Shaping a nanobody against the lipoprotein LpqN

The target is LpqN, a lipoprotein from Mycolicibacterium, and the sequence used may cover just one domain.

Target: MLTLQPASSGQPVLAIPQPAGWERNTTLDSQIVRGVIVNQSMRANDFTPNAVVTASQGPQGIDSEQKVIDAELTGLNQHGMTVETAEAGVVCGHASMRVGYTLEGRPVNAVIVGVRNGDTYYSAVVTMQTADPTNADYVRDMNTILGGFQVWF

Starting nanobody: QVQLVESGGGLVQAGGSLRLSCTASGYTKGIYVMAWYRQAPGKERELVAAITYSGNLAYADSVKGRFTISRDNTKNTVSLQMDSLKPEDTAVYYCNADKGLYGVPSDDVFWGQGTQVTVSS

Predicted complex (target, then binder):
Amino acid sequence: MLTLQPASSGQPVLAIPQPAGWERNTTLDSQIVRGVIVNQSMRANDFTPNAVVTASQGPQGIDSEQKVIDAELTGLNQHGMTVETAEAGVVCGHASMRVGYTLEGRPVNAVIVGVRNGDTYYSAVVTMQTADPTNADYVRDMNTILGGFQVWF
Amino acid sequence: QVQLVESGGGLVQAGGSLRLSCTASGYTKGIYVMAWYRQAPGKERELVAAITYSGNLAYADSVKGRFTISRDNTKNTVSLQMDSLKPEDTAVYYCNADKGLYGVPSDDVFWGQGTQVTVSS
Repeated sequence: MLTLQPASSGQPVLAIPQPAGWERNTTLDSQIVRGVIVNQSMRANDFTPNAVVTASQGPQGIDSEQKVIDAELTGLNQHGMTVETAEAGVVCGHASMRVGYTLEGRPVNAVIVGVRNGDTYYSAVVTMQTADPTNADYVRDMNTILGGFQVWF
Repeated sequence: QVQLVESGGGLVQAGGSLRLSCTASGYTKGIYVMAWYRQAPGKERELVAAITYSGNLAYADSVKGRFTISRDNTKNTVSLQMDSLKPEDTAVYYCNADKGLYGVPSDDVFWGQGTQVTVSS
């Protein structure tokens, strides 16, 4: 498990599984991009598969965990991505949505979690993409990473 | 290639206000995060504020309640309203655009050239 500490007070602690072959990359670390792991051995078409964990405060006026998720879906749509698959769920007691879409010909899969802490709502997202969706080892590792996403206080 | 152009910096007295603006051009599809960072002389660059395409926010604790970030996705513009300015806000402010959610990590972060903000006491 890779554990990622909150960037600011009130944000949750985040964790994802880190299967063999997936390495921590800190180049994109920021107050929103909380952690990245990459797998160089699965590189295809000049693209290295990666998992990116982001966390941020939900937009002004948000009053439910589902509305955090709805805002993320609206943002994807406004940025030109069409959600192809969507499955509602729960992560550590918080509302979640697992989504699939395509970015520049690459399949993207993400788990979006709406997280309430007091009167404040946060978005926590793990996003994975590859240039070779037929790689069975990638699909296994992707399902492990996305399925093991954890958020807590 | 994404190009970021900042404007709005300058000299202001403590307690005053400034508004920074940054416009992204070029291949802007996939920009998930737009942000402002700042770097004071002899200090490391630090995040000031960030906003995602969906409107999610992050602020440094030192600017909460005084600074407001906003984003216009139709113009690819991010703005930073800076109120109640203090001398410790003096820094070069950099616009940042980040496709980290949607692209390869090392090739998807873009920076502006920076704009100076100076707050006199």

Residues are numbered sequentially along each chain, not by an antibody scheme. All structures and effects on binding are computed rather than measured.

The starting nanobody engages the target with all three loops. CDR1 makes backbone hydrogen bonds to the target's His79, while binder Val33, Ala50, Thr52 and Ala58 gather around target Ile32. In CDR2, Tyr53 lies against a target helix at Gly75 and His79, Ser54 and Asn56 hydrogen-bond to its Glu72, and Leu57 pairs backbones with target Gln57. CDR3 reaches across the target's Leu28, Phe47, Met81, Leu103, Thr127 and Gln129. Each design adds mutations to the parent, meaning the best design so far.

1. I31T/V104M leaves predicted affinity about the same, so the parent stays. Binder position 31 trades its backbone hydrogen bond to target His79 for contact with Met81. The longer Met104 leaves target Phe47 for Leu28, Val36 and Asn50, adding a backbone hydrogen bond to the last. These gains and losses may simply cancel.

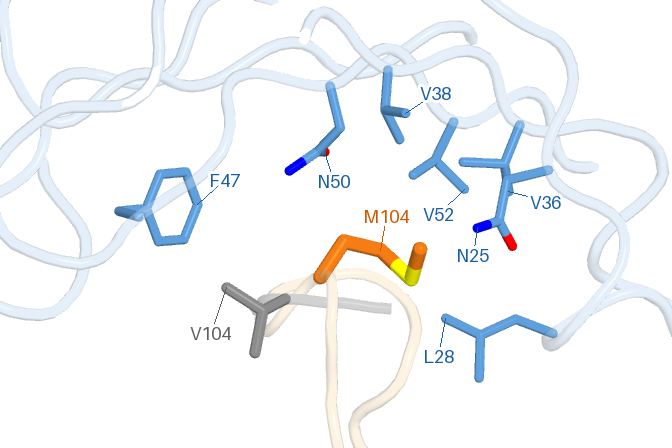
V104M near target Leu28, Val36, Phe47 and Asn50, with the old side chain gray, the new one orange and target residues blue. Throughout, dashed lines are the polar contacts of just the one model drawn; the discussion ignores those that don't recur across predictions.

2. S54Y/L57R/L101I is predicted to weaken binding and is dropped. In the parent, binder Ser54 hydrogen-bonds to target Glu72, Leu57 pairs with Gln57, and Leu101 rests on Thr127. Tyrosine may be too bulky beside the helix, but the variant has no reliable pose in which to check.

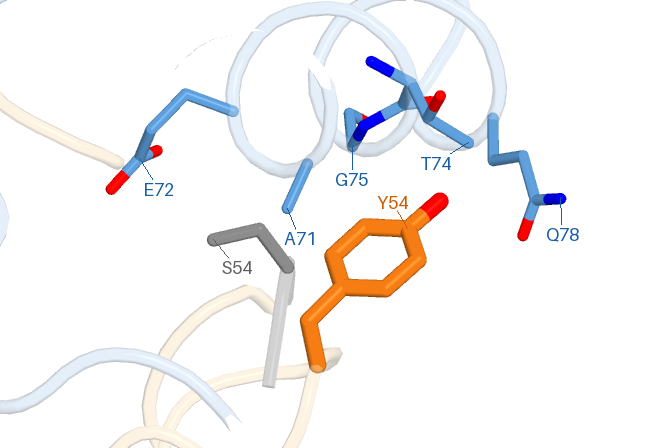
S54Y beside target Ala71, Glu72 and Gly75.

3. The calculation disfavors N56Y/L101H/V109F, and the parent is kept. Binder Asn56 hydrogen-bonds to target Ser56, Glu72 and Ser123, a network tyrosine is unlikely to reproduce. Rings also replace the aliphatic side chains on target Thr127 and Leu28. The new complex is too uncertain to single out a cause.

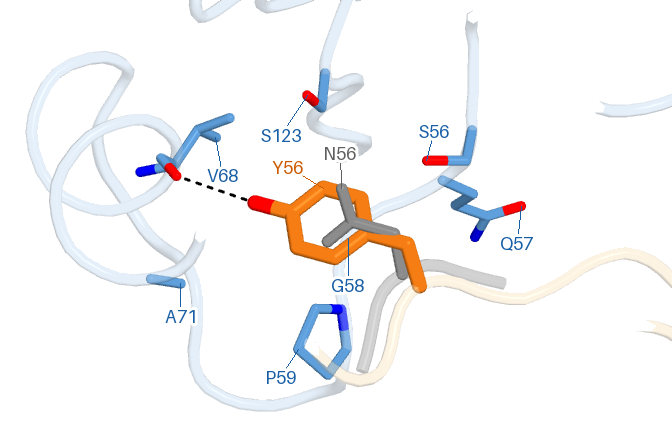
N56Y among target Ser56, Gln57, Pro59 and Ser123.

4. K29L/Y53F/P105I is predicted to strengthen binding greatly and becomes the parent. Without its hydroxyl, the binder's ring at 53 keeps target Gly75 and His79 and adds Leu76 and Met81, a greasy patch that plausibly suits phenylalanine. Ile105 touches target Leu28 as proline did, and Leu29 makes no lasting contact where lysine grazed His79. Binder Ile31, Val33 and Val104 lose their contacts. Phe53 is the most visible gain, though it is not tested alone.

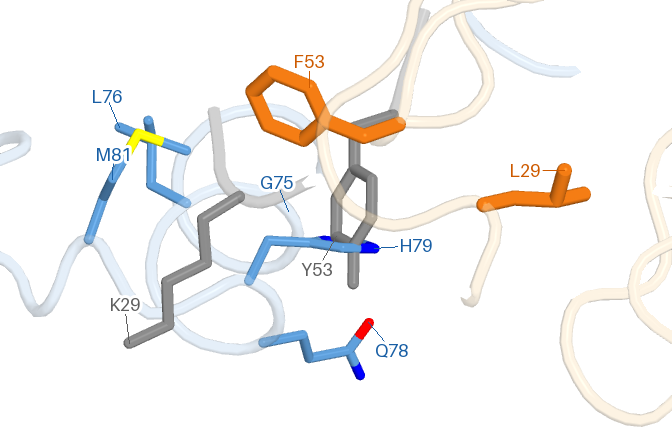
Y53F and K29L near target Gly75, Leu76, His79 and Met81.

5. With L57I/G100L/V104G, predicted affinity is much lower, and the parent stands. The nanobody cannot be placed with confidence. Branching at binder position 57 might disturb its backbone pairing with target Gln57, or leucine might crowd the spot where Gly100 skims target Leu28 and Val33. Val104 had only a light contact to lose.

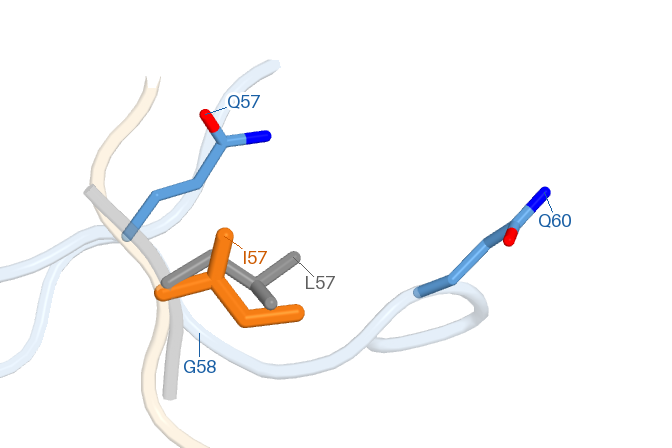
L57I next to target Gln57, Gly58 and Gln60.

6. F53V/L57V is strongly disfavored and is set aside. Valine is probably too short to span the target patch from Gly75 to Met81 as binder Phe53 does, and the residue pairing with target Gln57 changes too. No dependable pose emerges to separate the effects.

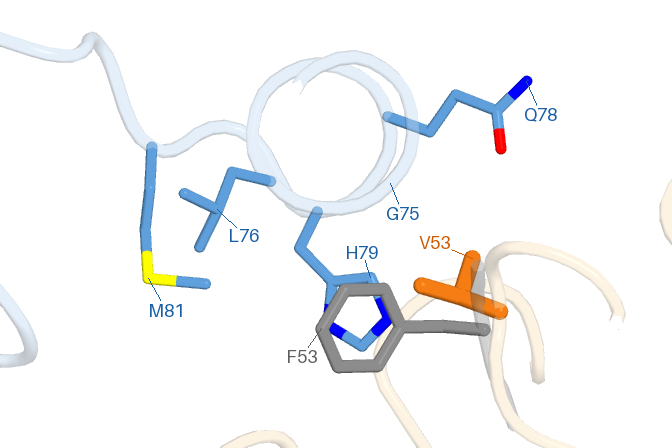
F53V facing target Gly75, Leu76, His79 and Met81.

7. Predicted affinity is higher with S54T/Y102F, which is carried forward. Binder Thr54 keeps the hydrogen bond to target Glu72 and, with its extra methyl group, also touches Gly75. Phe102 retains target Met81, Leu103 and the backbone hydrogen bond to Gln129, and adds Tyr101. Both mutations extend the packing while preserving existing bonds, so either could be responsible.

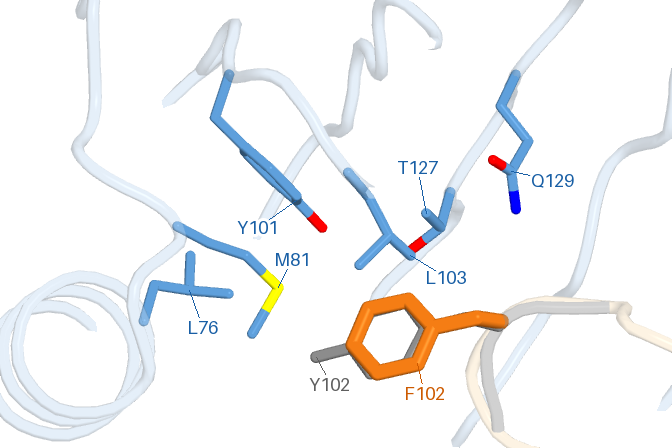
Y102F among target Met81, Tyr101, Leu103 and Gln129.

8. T54G/N56G/L101S is favored by the calculation and takes over as parent. The glycines give up CDR2's hydrogen bonds to target Ser56, Glu72 and Ser123 and only brush the surface. Binder position 101, by now resting on target Thr54, instead hydrogen-bonds to Gln129 as serine. The nanobody shifts, bringing its Tyr27 onto target Glu104, with a hydrogen bond, and its Leu29 onto Leu103. A trimmer, more flexible CDR2 may be what allows this new seating.

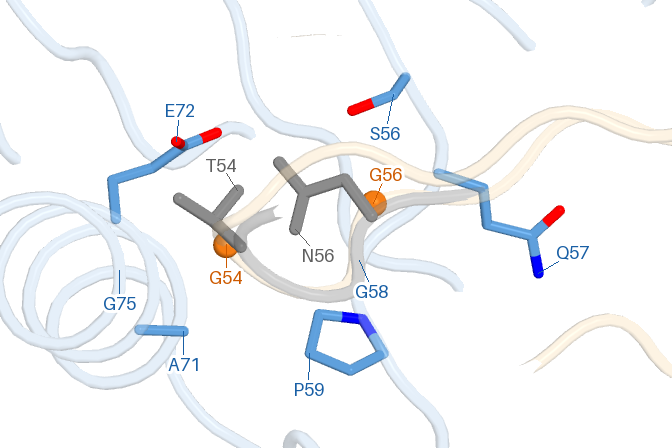
N56G and T54G near target Ser56, Pro59, Glu72 and Gly75.

9. Y32W/F53S/F102Y is predicted to weaken binding sharply, so the parent remains. Binder Trp32 loses tyrosine's hydrogen bond to target Glu72 and lies on Ile32, Val33 and Thr54, while Ser53 hardly reaches the helix. Position 102, which this parent places by target Leu28 and Asn50, moves to Gly75 and Leu76, perhaps filling space that Phe53 vacates. The pose shifts, and although binder Val104 finds new partners, Tyr27 and Leu29 lose theirs.

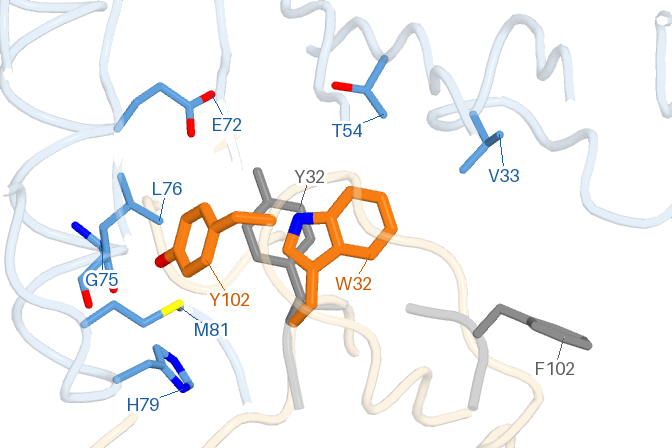
F102Y and Y32W near target Val33, Thr54, Glu72 and Leu76, with the old binder laid onto the new pose.

10. A50S/I51P/L57A gives far lower predicted affinity and is discarded. Serine puts a polar group where binder Ala50 meets the hydrophobic target Ile32. Proline removes a backbone hydrogen-bond donor at 51 and could distort the strand leading into CDR2, while alanine may support the pairing with target Gln57 less well. Without a credible pose, these remain guesses.

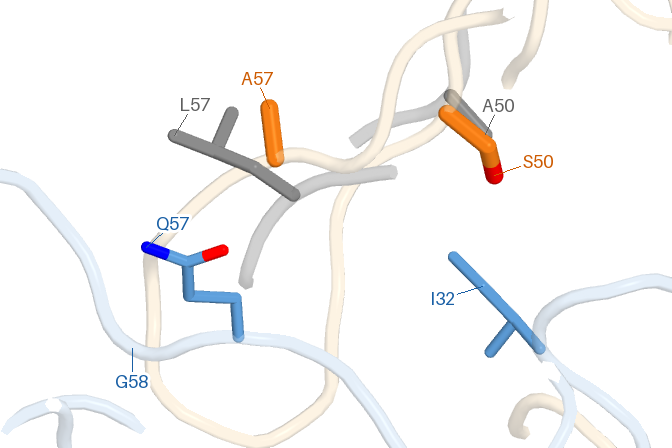
L57A and A50S near target Ile32, Gln57 and Gly58, with the variant laid onto the earlier design's pose.

11. The calculation heavily disfavors G54E/F102M/G103S, leaving the parent in place. Binder Gly54 sits near target Glu72, where glutamate would add bulk and like charge. Met102 removes the ring on target Leu28, and Ser103 adds a side chain where glycine skirts Phe47 and Asn50. The binding mode is unresolved, so any of these could matter.

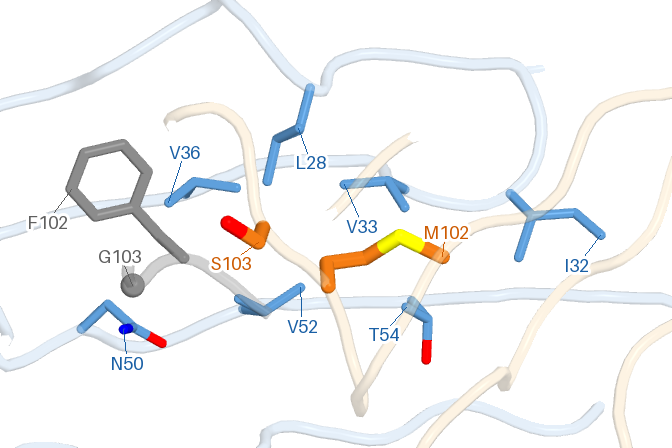
F102M and G103S near target Leu28, Val36 and Asn50, with the variant laid onto the earlier design's pose.

12. F53Y/G56N/F102Y is predicted to weaken binding substantially and is not kept. All three mutations restore starting residues, yet no trustworthy pose results. Hydroxyls at binder positions 53 and 102 may be awkward against nonpolar target surfaces, and Asn56 may no longer fit by target Ser56 and Gln57 in the shifted pose.

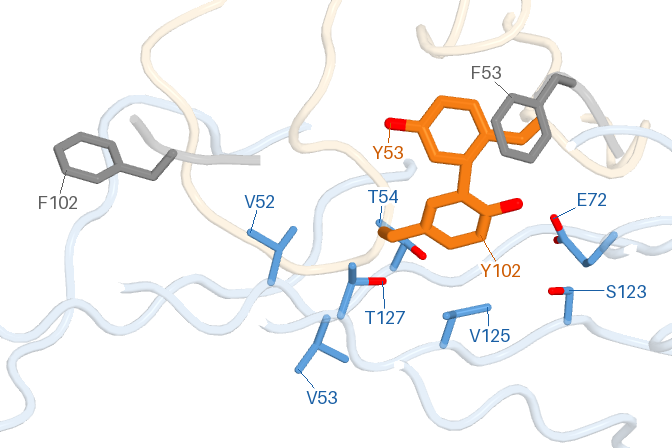
F102Y and F53Y with target Val52, Thr54, Glu72 and Thr127, the variant laid onto the earlier design's pose.

13. L29T/G100S makes little difference to predicted binding, and the parent is retained. Binder Thr29 only grazes target Leu103, and Ser100 finds no steady partner. Binder Tyr27 and Ile31 lose hydrogen bonds to target Glu104 and His79 (the parent has regained the latter), but framework Arg71 and Asn73 pick up His79, possibly compensating.

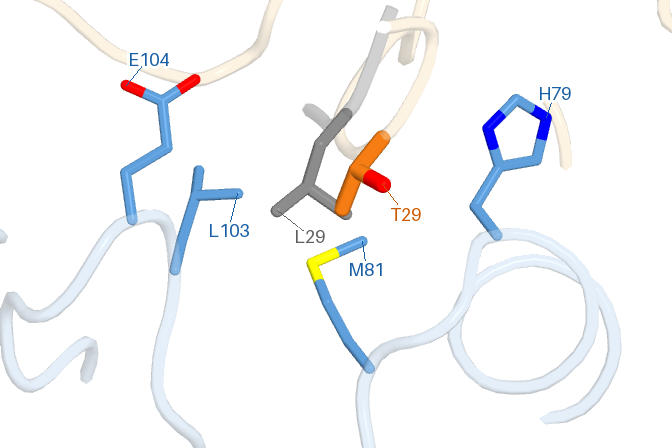
L29T near target His79, Met81, Leu103 and Glu104.

14. Predicted affinity falls with L29A/T52N/G55K, so it goes no further. Binder Ala29 lets go of target Leu103, Asn52 exchanges packing on Ile32 for hydrogen bonds to Ser56 and Glu72, and Lys55 leans on Pro59. The framework again takes over target His79 from binder Ile31. Since the previous design tolerates a similar loss at 29, the CDR2 mutations are the likelier cause.

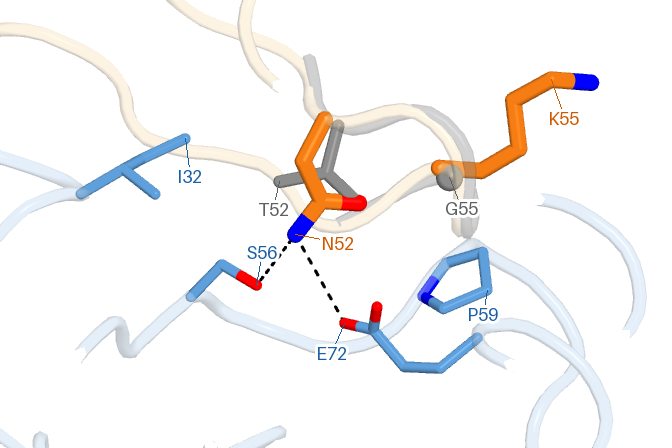
T52N and G55K near target Ile32, Ser56, Pro59 and Glu72.

15. Y32E is predicted to strengthen binding and becomes the parent. Binder Tyr32 packed on target Thr54 and hydrogen-bonded to Glu72, whereas glutamate puts a like charge close to Glu72. Binder Phe102 gains target Thr127, while Ala58 and Ile105 lose contacts with Ile32 and Thr27. Removing the ring may let CDR3 settle differently, but the contacts do not really explain the gain.

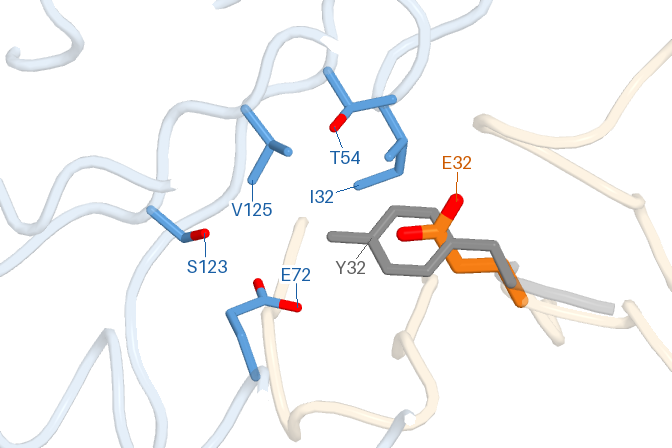
Y32E among target Ile32, Thr54, Glu72 and Val125.

That last design is the best overall, combining K29L/Y32E/Y53F/S54G/N56G/L101S/Y102F/P105I. Its interface is modelled with confidence, and its predicted affinity is far higher than at the start.

Final nanobody: QVQLVESGGGLVQAGGSLRLSCTASGYTLGIEVMAWYRQAPGKERELVAAITFGGGLAYADSVKGRFTISRDNTKNTVSLQMDSLKPEDTAVYYCNADKGSFGVISDDVFWGQGTQVTVSS

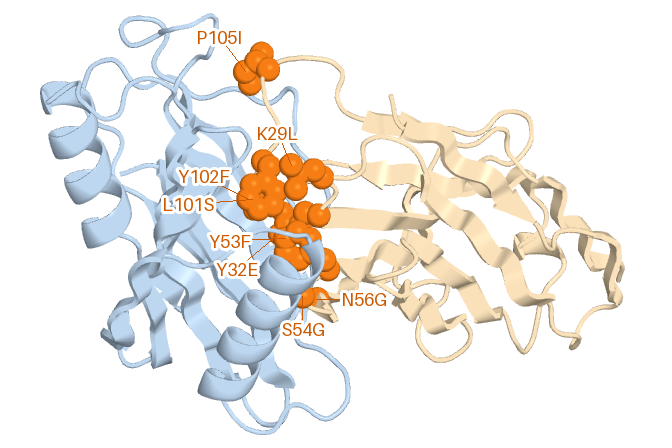
The final complex, with the target pale blue, the binder pale orange and side chains that differ from the start as orange spheres.

The predictions favor a binder that covers this target's hydrophobic patches. Phenylalanine at 53 spans target Gly75, Leu76, His79 and Met81. Another at 102 ends up against target Met81, Tyr101, Leu103 and Thr127, although its placement varies between models. Binder Val33, Ala50 and Thr52 surround target Ile32, and Val104 and Ile105 cover Phe47 and Val38. The polar anchors are CDR1's backbone on target His79, Tyr27 on Glu104, Asn73 on Gln78, and the backbone of Leu57 on Gln57.

Small residues are favored at binder positions 54, 56 and 101, and glutamate over tyrosine at 32, for unclear reasons. The calculations argue against bulk at 54 or 56, shrinking Phe53, restoring the tyrosines at 53 and 102, or replacing Leu57, though each of these is only seen alongside other mutations. Extra hydrogen bonds to target Glu72 are no guarantee of higher predicted affinity: two favored designs give them up.